The target is a DUF4926 domain-containing protein from Rhodospirillales, or possibly one domain of it. Its site combines strands bearing aromatic and aliphatic side chains with a loop rich in acidic residues.

Target sequence: MSRHELPPRDDANRRLGIAIGWDRPLNTYFVQVLDPTRDEEEPGFEILWKGTAFGEILSVDDAIALVAPWAEIPTDLRVLLILDRIRTA

The binder is an antibody Fv, numbered sequentially along each chain, and it starts as: VH: QVQLVQSGAEVKKPGASVKVSCKASGYTFGSRGIHWVRQAPGQGLEWMGRINRNNGEAKYAPRLQDRVTMTRDTSTSTVYMELSSLRSEDTAVYYCARKIFAMPRGEFVWGQGTTVTVSS VL: DVVMTQSPLSLPVTLGQPASISCKSSQSLSEEELKERSNWFQQRPGQSPRRLINKASKRASGVPDRFSGSGSGTDFTLKISRVEAEDVGVYYCMQLGLSPSTFGQGTRLEIK

Folding the sequences together gives this model.
């Protein structure tokens, strides 16, 4: 299992917690965009959370595209995510 | 790993109060609420309330709201549940529990439980 | 208060056979409320509970794929496709976040 926390894309997203990684038991990439300024029981806390079902996201590019609206994407992220999947096989 | 560690077993007389602690350790990204749940011997689970550890706000089950108080100490990452005017039916195992969002799927983790016995 | 009613309350099962546990809410929940608030917990003998399912059908970390959940309107179901010895315990449905949060009475699963 891996988890990469990503910096926000801009000041408008500075408050957000943004993560992407590989979940070996579910054989899926996962993506998470949360607003920690909200209580977890309030609307708007969970902006995006995908990759929580078996085999849901198998394309690294699809996973990156899902978080890109909120996050700055490091140039090496794609390679790291591919390696995470291979190394946990 | 996030763990919730609770204080030890208590024996109390009717009419007394009990205060149970729950200390969180490990990564706690995004999670504010600590829930308290109790279980009388041989019985099911009963939700008692939730405290927001960031601001101290609490919501209580209506059955217990007159007798329960939840507080927190941010310097020690500890929350407390105090139940007053104890009765024999308050004999139970008391659990704290929380959501964790740092894991890929999120989890709901439970403390080990604190046995409170109320006997005359 | 939303009352969660489980059936059966006792469920003896032969190893390797399927099991199904039903939970019914006293108030009809919208499809969105079901997705946001329904949970299933397992409590093995002598242990703290652990979450199996949230959002009606999402398995928690470490939960085997033989566990599945579904829900519609007032009815939620937990299924185990093939019961194993480690599945012995009590299973609770829960609605979370409609204050007060409420549990079902529990279903005790035992191996014959």
């Amino acid at each position: 299992m891996s988890r990469h926390e990503l910096p926000p894309r801009d000041d408008a997203n500075r408050r957000l917690g943004i993560a992407i990684g590989w979940d070996r038991p579910l054989n899926t990439y996962f993506v998470q965009v949360l607003d920690p300024t909200r209580d977890e029981e309030e609307p708007g806390f969970e902006i995006l959370w995908k990759g929580t079902a078996f085999g849901e996201i198998l394309s690294v590019d699809d996973a990156i595209a899902l978080v890109a609206p909120w996050a700055e994407i490091p140039t090496d992220l794609r390679v790291l995510l591919i390696l995470d999947r291979i190394r946990t096989a | 790993q996030v763990q919730l560690v609770q204080s030890g077993a208590e024996v109390k007389k009717p009419g007394a109060s009990v205060k149970v602690s729950c200390k969180a350790s490990g990564y706690t990204f995004g999670s504010r609420g600590i829930h308290w749940v109790r279980q009388a011997p041989g019985q099911g689970l009963e939700w008692m309330g939730r405290i927001n550890r960031n601001n101290g706000e609490a919501k209580y089950a209506p059955r217990l709201q007159d007798r329960v108080t939840m507080t927190r100490d941010t310097s020690t990452s500890t929350v407390y549940m105090e139940l007053s005017s104890l009765r024999s039916e308050d004999t139970a195992v008391y659990y704290c529990a929380r959501k964790i969002f740092a894991m890929p799927r999120g989890e709901f983790v439970w403390g080990q439980g604190t046995t409170v016995t109320v006997s005359s | 208060d939303v009352v969660m009613t489980q059936s059966p309350l006792s469920l003896p099962v032969t190893l390797g056979q399927p099991a199904s546990i039903s939970c019914k809410s006293s108030q009809s929940l919208s499809e969105e409320e079901l997705k946001e608030r329904s949970n299933w917990f397992q409590q093995r003998p002598g242990q703290s509970p652990r979450r199996l399912i949230n959002k009606a059908s999402k398995r928690a970390s470490g939960v085997p794929d033989r566990f599945s959940g579904s829900g519609s309107g007032t009815d939620f179901t937990l299924k185990i496709s093939r019961v194993e010895a480690e599945d012995v315990g009590v299973y609770y449905c829960m609605q979370l976040g409609l204050s007060p949060s409420t549990f079902g009475q529990g279903t005790r699963l035992e191996i014959k």

All structures and outcomes here are model predictions, untested by experiment.

At the start, heavy-chain R50 forms salt bridges with the target's D39, E40 and E41, while heavy-chain F101 rests against its L34, E40, F45 and W49. Each round edits the current lead, the best design so far.

Round 1 makes heavy-chain S31R and F101Y, and scores far below the start. S31 only grazes target E40, whereas F101 sits in a largely hydrophobic patch. An added hydroxyl may be unwelcome there, but the model cannot place this variant reliably, and either edit could be responsible.

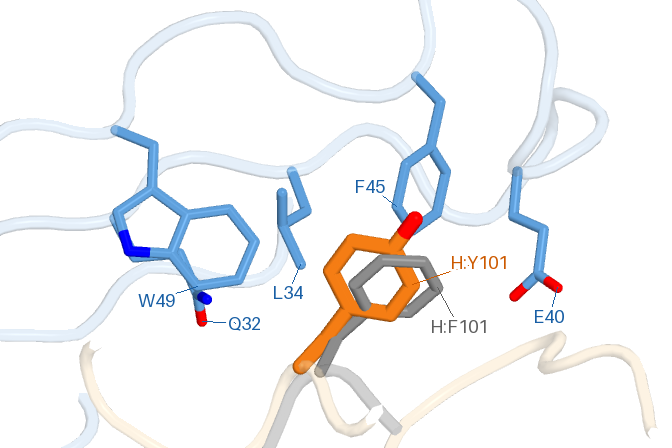
Heavy-chain F101Y, old side chain gray and new orange, with target Q32, L34, E40, F45 and W49 in blue. Only one of the repeated predictions is pictured each time, with dashes for its possible hydrogen bonds; the discussion ignores those that don't recur across predictions.

With heavy-chain F29L and G33H, round 2 comes out far behind in the prediction. F29 lies against target G17 and L34, and the G33 backbone hydrogen-bonds to target E40. Histidine might crowd that close approach, though there is no dependable structure to check.

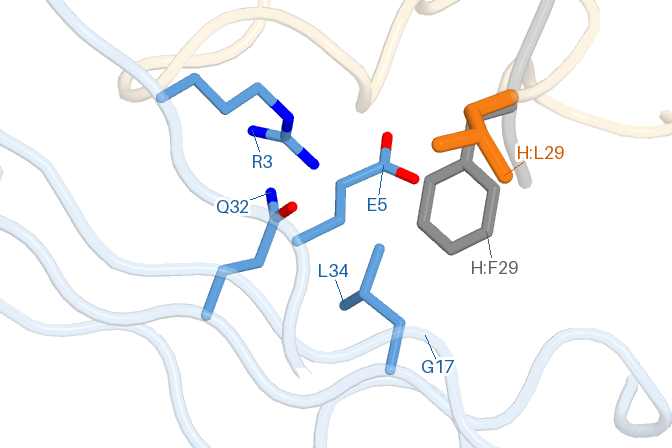
Heavy-chain F29L with target R3, E5, G17, Q32 and L34.

Round 3 pairs heavy-chain H35N with light-chain K58S and is expected to hurt. The original residues merely brush target E41 and T52, respectively, and the variant's placement is uncertain, so the contacts do not explain the loss.

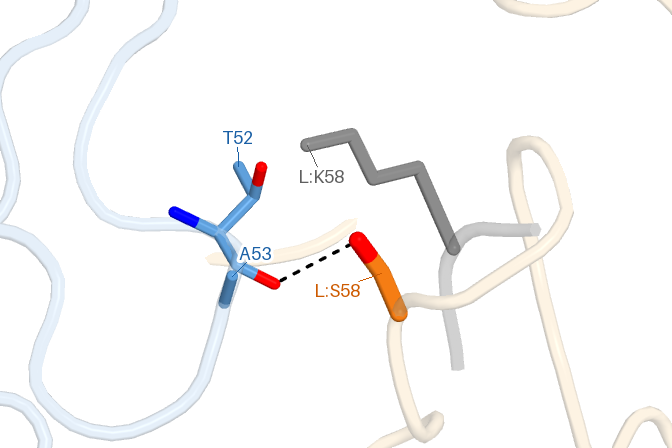
Light-chain K58S with target T52 and A53.

In round 4, heavy-chain A58T and A102Y score below the start. A58 has no lasting contact, while A102 hydrogen-bonds through its backbone to target R3. Tyrosine may be too bulky there, but no trustworthy complex emerges.

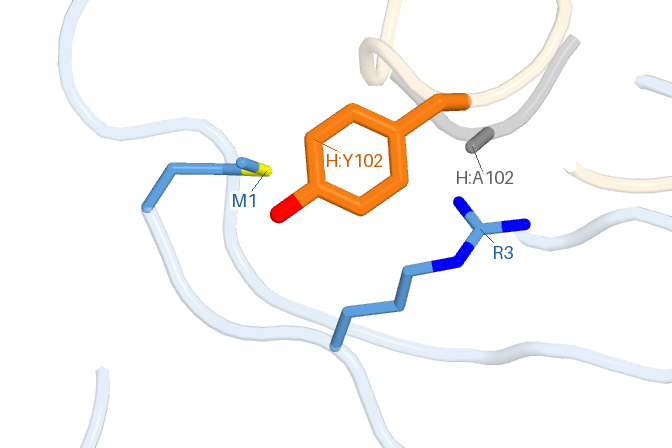
Heavy-chain A102Y with target M1 and R3.

Round 5 tries heavy-chain A102W alone, and the modelled interaction gets weaker. The new contacts are again unknown, but a large ring plausibly disturbs a loop whose backbone runs so close to target R3.

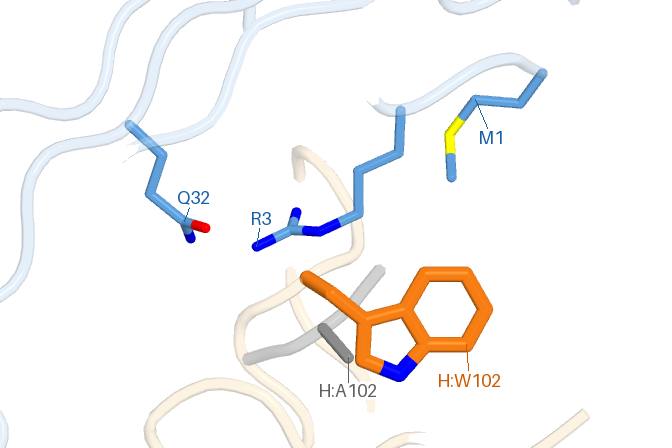
Heavy-chain A102W with target M1, R3 and Q32.

Heavy-chain S31H and K99R make round 6 less likely to bind, by the model. S31 hardly reaches target E40 and K99 has no consistent partner. With no settled arrangement for the variant, the cause stays open.

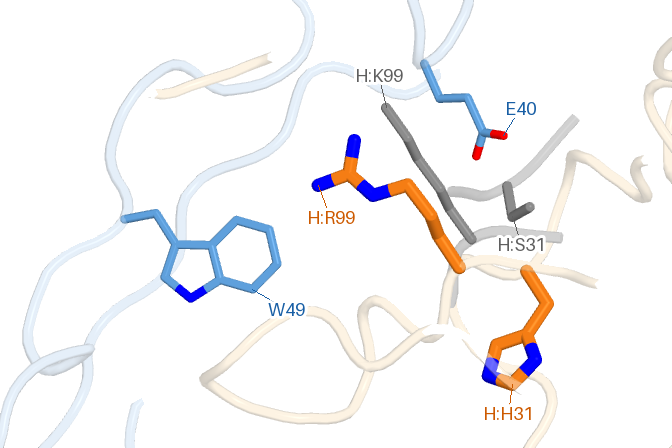
Heavy-chain K99R and S31H with target E40 and W49.

Round 7 brings heavy-chain S31G and M103P, and scores far above the start. Position 31 still only grazes target E40. Where methionine skimmed the surface, proline nestles against target R3, F30 and Q32, and its ring may also stiffen CDR-H3, the third heavy-chain loop. The edits are not tested separately, and both enter the current lead.

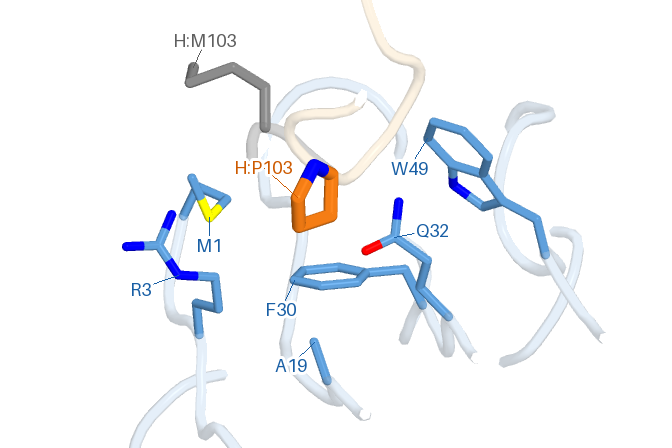
Heavy-chain M103P with target M1, R3, A19, F30, Q32 and W49.

With light-chain K58N in round 8, the modelled interaction gets stronger. Lysine only brushed target T52, while asparagine hydrogen-bonds to it. A short amide probably suits this small polar partner better than a long, flexible cation. The edit is kept.

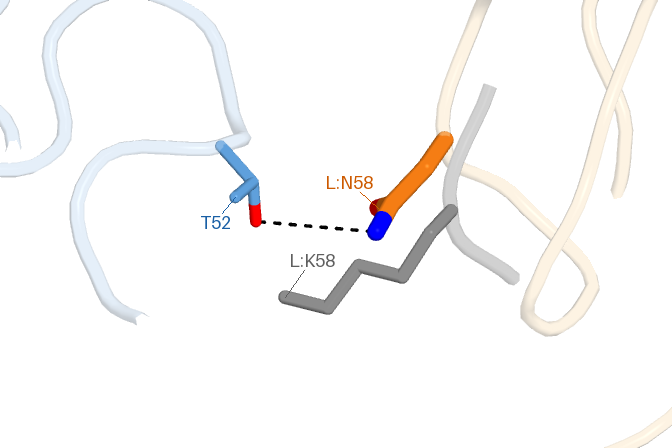
Light-chain K58N with target T52.

Round 9, heavy-chain G33Y with light-chain G97S, scores below the current lead. Tyrosine trades glycine's backbone bond to target E40 for a hydrogen bond to D39 and packing along the acidic loop, while position 97 stays marginal. Heavy-chain R50 loses its salt bridges to target D39 and E40, suggesting that the new contacts displace more valuable ones.

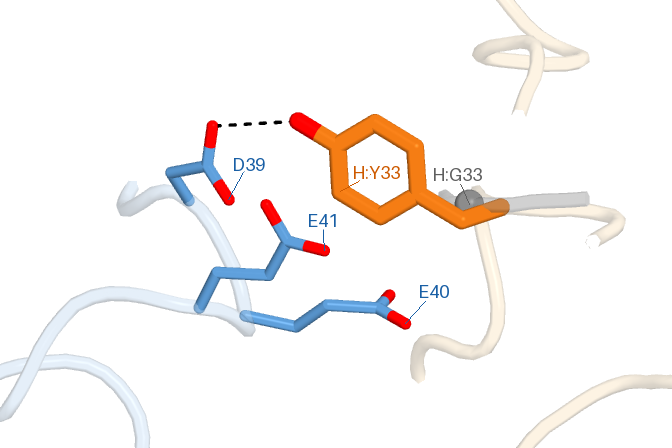
Heavy-chain G33Y with target D39, E40 and E41.

Heavy-chain G33S and F101R, in round 10, are expected to hurt badly. The model finds no reliable fit. Arginine would bring charge to where phenylalanine meets target L34, F45 and W49, and serine could disturb the backbone bond to target E40.

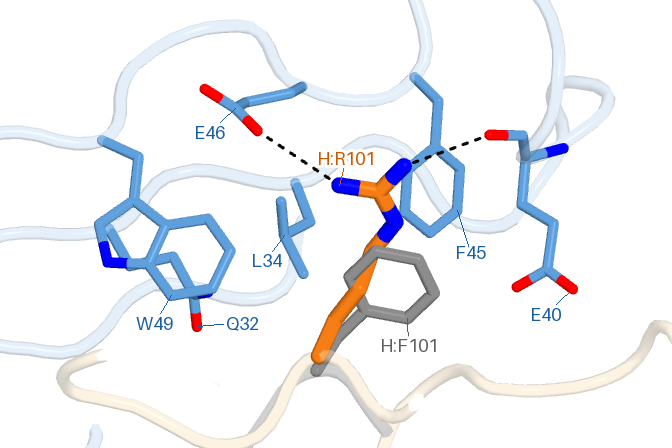
Heavy-chain F101R with target Q32, L34, E40, F45, E46 and W49.

Round 11 combines heavy-chain A102M and P103H and falls far behind in the prediction. Methionine engages target R3, where the current lead's alanine only skims W49. Histidine touches target M1 but gives up proline's packing against F30 and Q32, and heavy-chain R50 loses its bridge to target E40. Those losses may outweigh the gains.

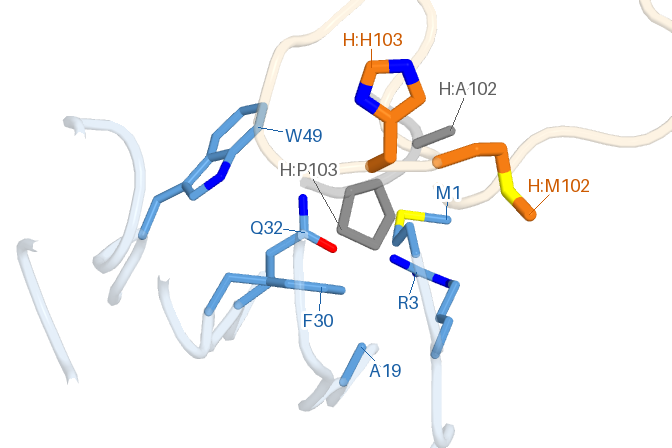
Heavy-chain P103H and A102M with target M1, R3, A19, F30, Q32 and W49.

In round 12, light-chain R37Y and N58Y weaken the modelled interaction. Position 37 stays at the fringe of the acidic loop, and Y58 drops the hydrogen bond to target T52. Heavy-chain R50 also loses its bridges to target E40 and E41, which a new one from heavy-chain K99 to E41 apparently cannot offset.

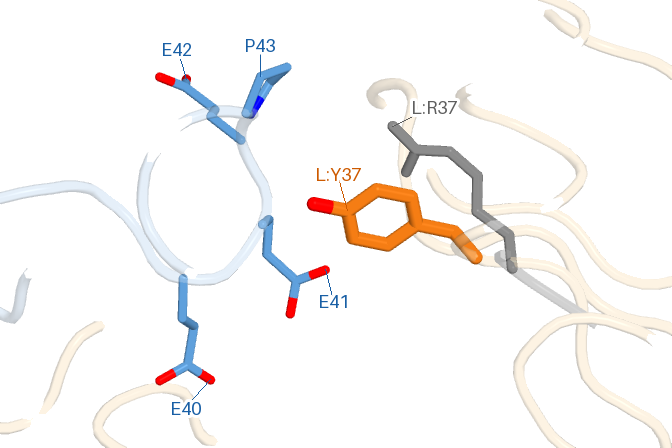
Light-chain R37Y with target E40, E41, E42 and P43.

Round 13 pairs heavy-chain G30I with light-chain L98P and is expected to help. Neither original residue holds a stable contact. Isoleucine now leans on target L34 and F45, plausibly extending the hydrophobic contact made by heavy-chain F101, while proline just reaches target E41. Both edits join the current lead, their separate shares unknown.

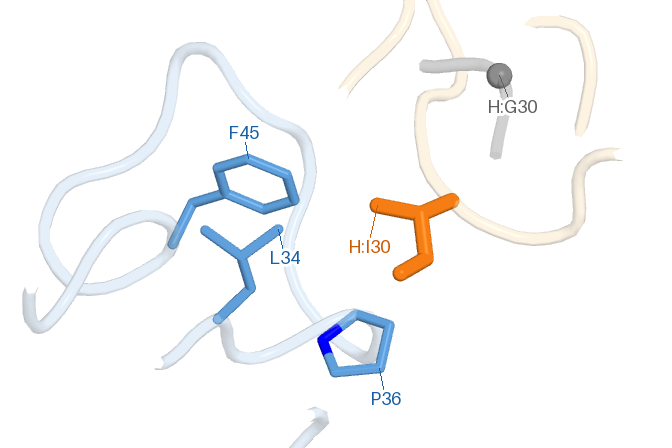
Heavy-chain G30I with target L34, P36 and F45, the old binder overlaid on the new pose.

Heavy-chain A102G, alone in round 14, scores far below the current lead. Both residues only skim target Q32 and W49, so local contacts explain little, although heavy-chain R32 loses contacts with target T37 and D39. Given the tryptophan result, alanine may be small enough to fit while restraining the loop more than glycine does.

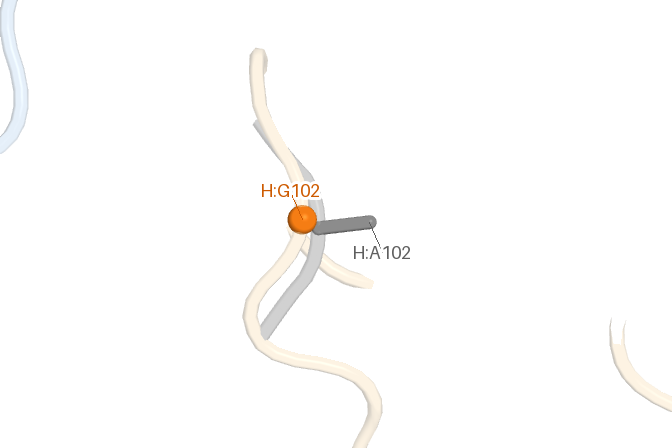
A close view of heavy-chain A102G.

Round 15 makes heavy-chain R50N and light-chain K55R, leaving the design much less likely to bind, by the model. Position 55 keeps its salt bridge with target E46. N50 offers only a hydrogen bond to target E41 in place of arginine's bridges across the acidic loop, the likelier source of the loss.

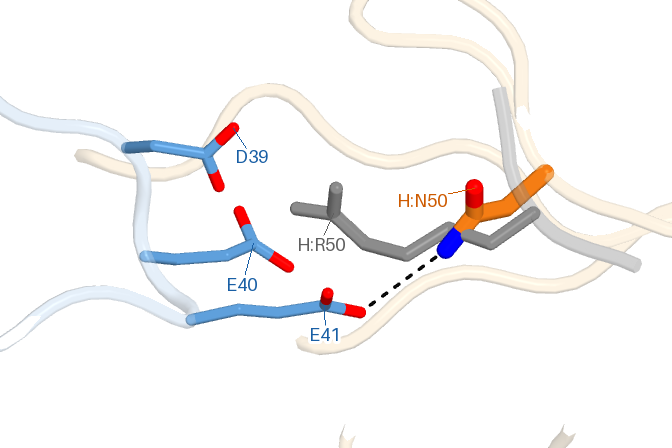
Heavy-chain R50N with target D39, E40 and E41.

With heavy-chain R50I and P103A in round 16, the modelled interaction gets much weaker. Isoleucine still touches target E41 but cannot pair with its charge. Alanine contacts target R3, F30, Q32 and W49, yet lacks proline's rigidity. Lost salt bridges and a looser loop could both contribute.

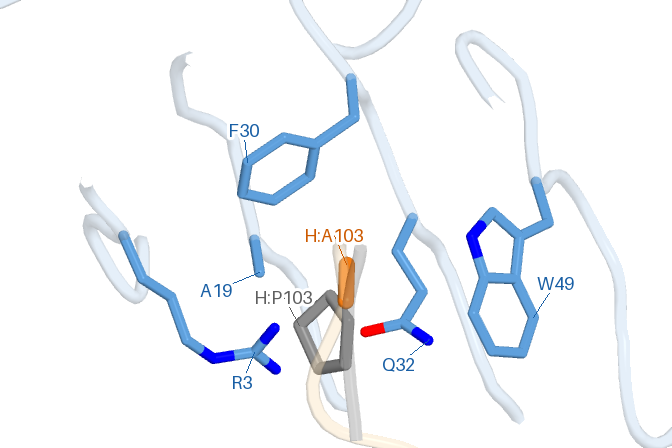
Heavy-chain P103A with target R3, A19, F30, Q32 and W49.

Round 17, heavy-chain H35Y and R50Y, comes out about level in the prediction. Arginine's salt bridges vanish, but Y50 lies along the acidic loop and hydrogen-bonds to target D39. Y35 bonds to target E40, where histidine only brushed E41, and heavy-chain K59 gains a bridge to E41. This network seems to compensate, and the current lead stays.

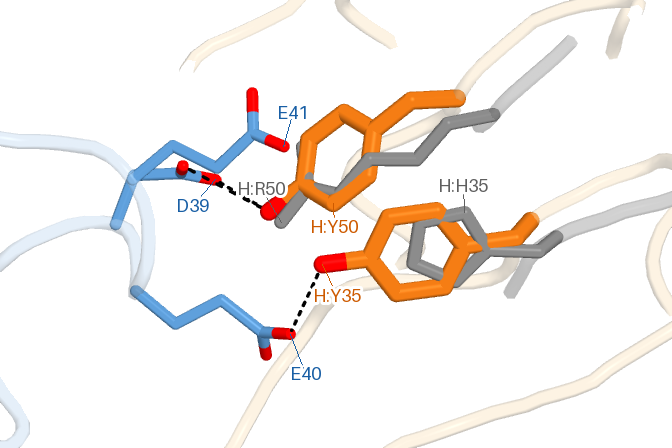
Heavy-chain R50Y and H35Y with target D39, E40 and E41.

The best design is that of round 13, carrying heavy-chain G30I, S31G and M103P with light-chain K58N and L98P. It scores far above the start, and the model is confident in its interface.

Its sequence: VH: QVQLVQSGAEVKKPGASVKVSCKASGYTFIGRGIHWVRQAPGQGLEWMGRINRNNGEAKYAPRLQDRVTMTRDTSTSTVYMELSSLRSEDTAVYYCARKIFAPPRGEFVWGQGTTVTVSS VL: DVVMTQSPLSLPVTLGQPASISCKSSQSLSEEELKERSNWFQQRPGQSPRRLINKASNRASGVPDRFSGSGSGTDFTLKISRVEAEDVGVYYCMQLGPSPSTFGQGTRLEIK

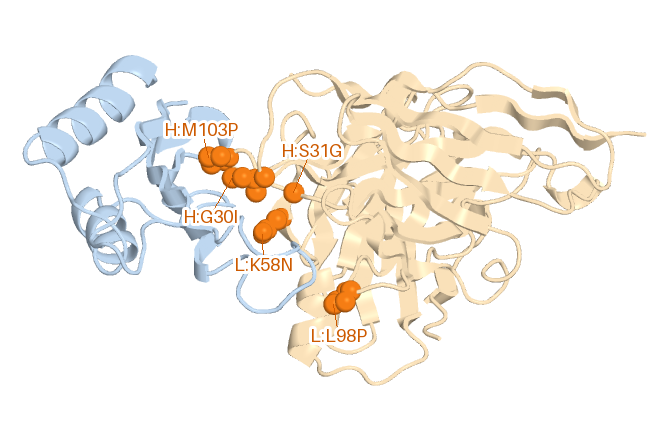
The whole final complex, target pale blue and binder pale orange, with side chains that differ from the start as orange spheres.

Against this target, the predictions favor hydrophobic cover for L34, F45 and W49, supplied by heavy-chain F101 and I30 together. They also favor a compact, restrained CDR-H3, with alanine at 102 and prolines at 103 and 104 against target F30.

The acidic loop calls for charged or hydrogen-bonding partners: heavy-chain R50, supported by R32, N52 and the G33 backbone, with paired tyrosines at 35 and 50 a comparable alternative. Elsewhere, heavy-chain R105 pairs with target D23, light-chain K55 with target E46, and the short amide of light-chain N58 with target T52.

The model disfavors both glycine and tryptophan at heavy-chain 102. On the less direct evidence of paired edits, it also argues against replacing heavy-chain G33, F101 or P103, and against asparagine or isoleucine at heavy-chain 50.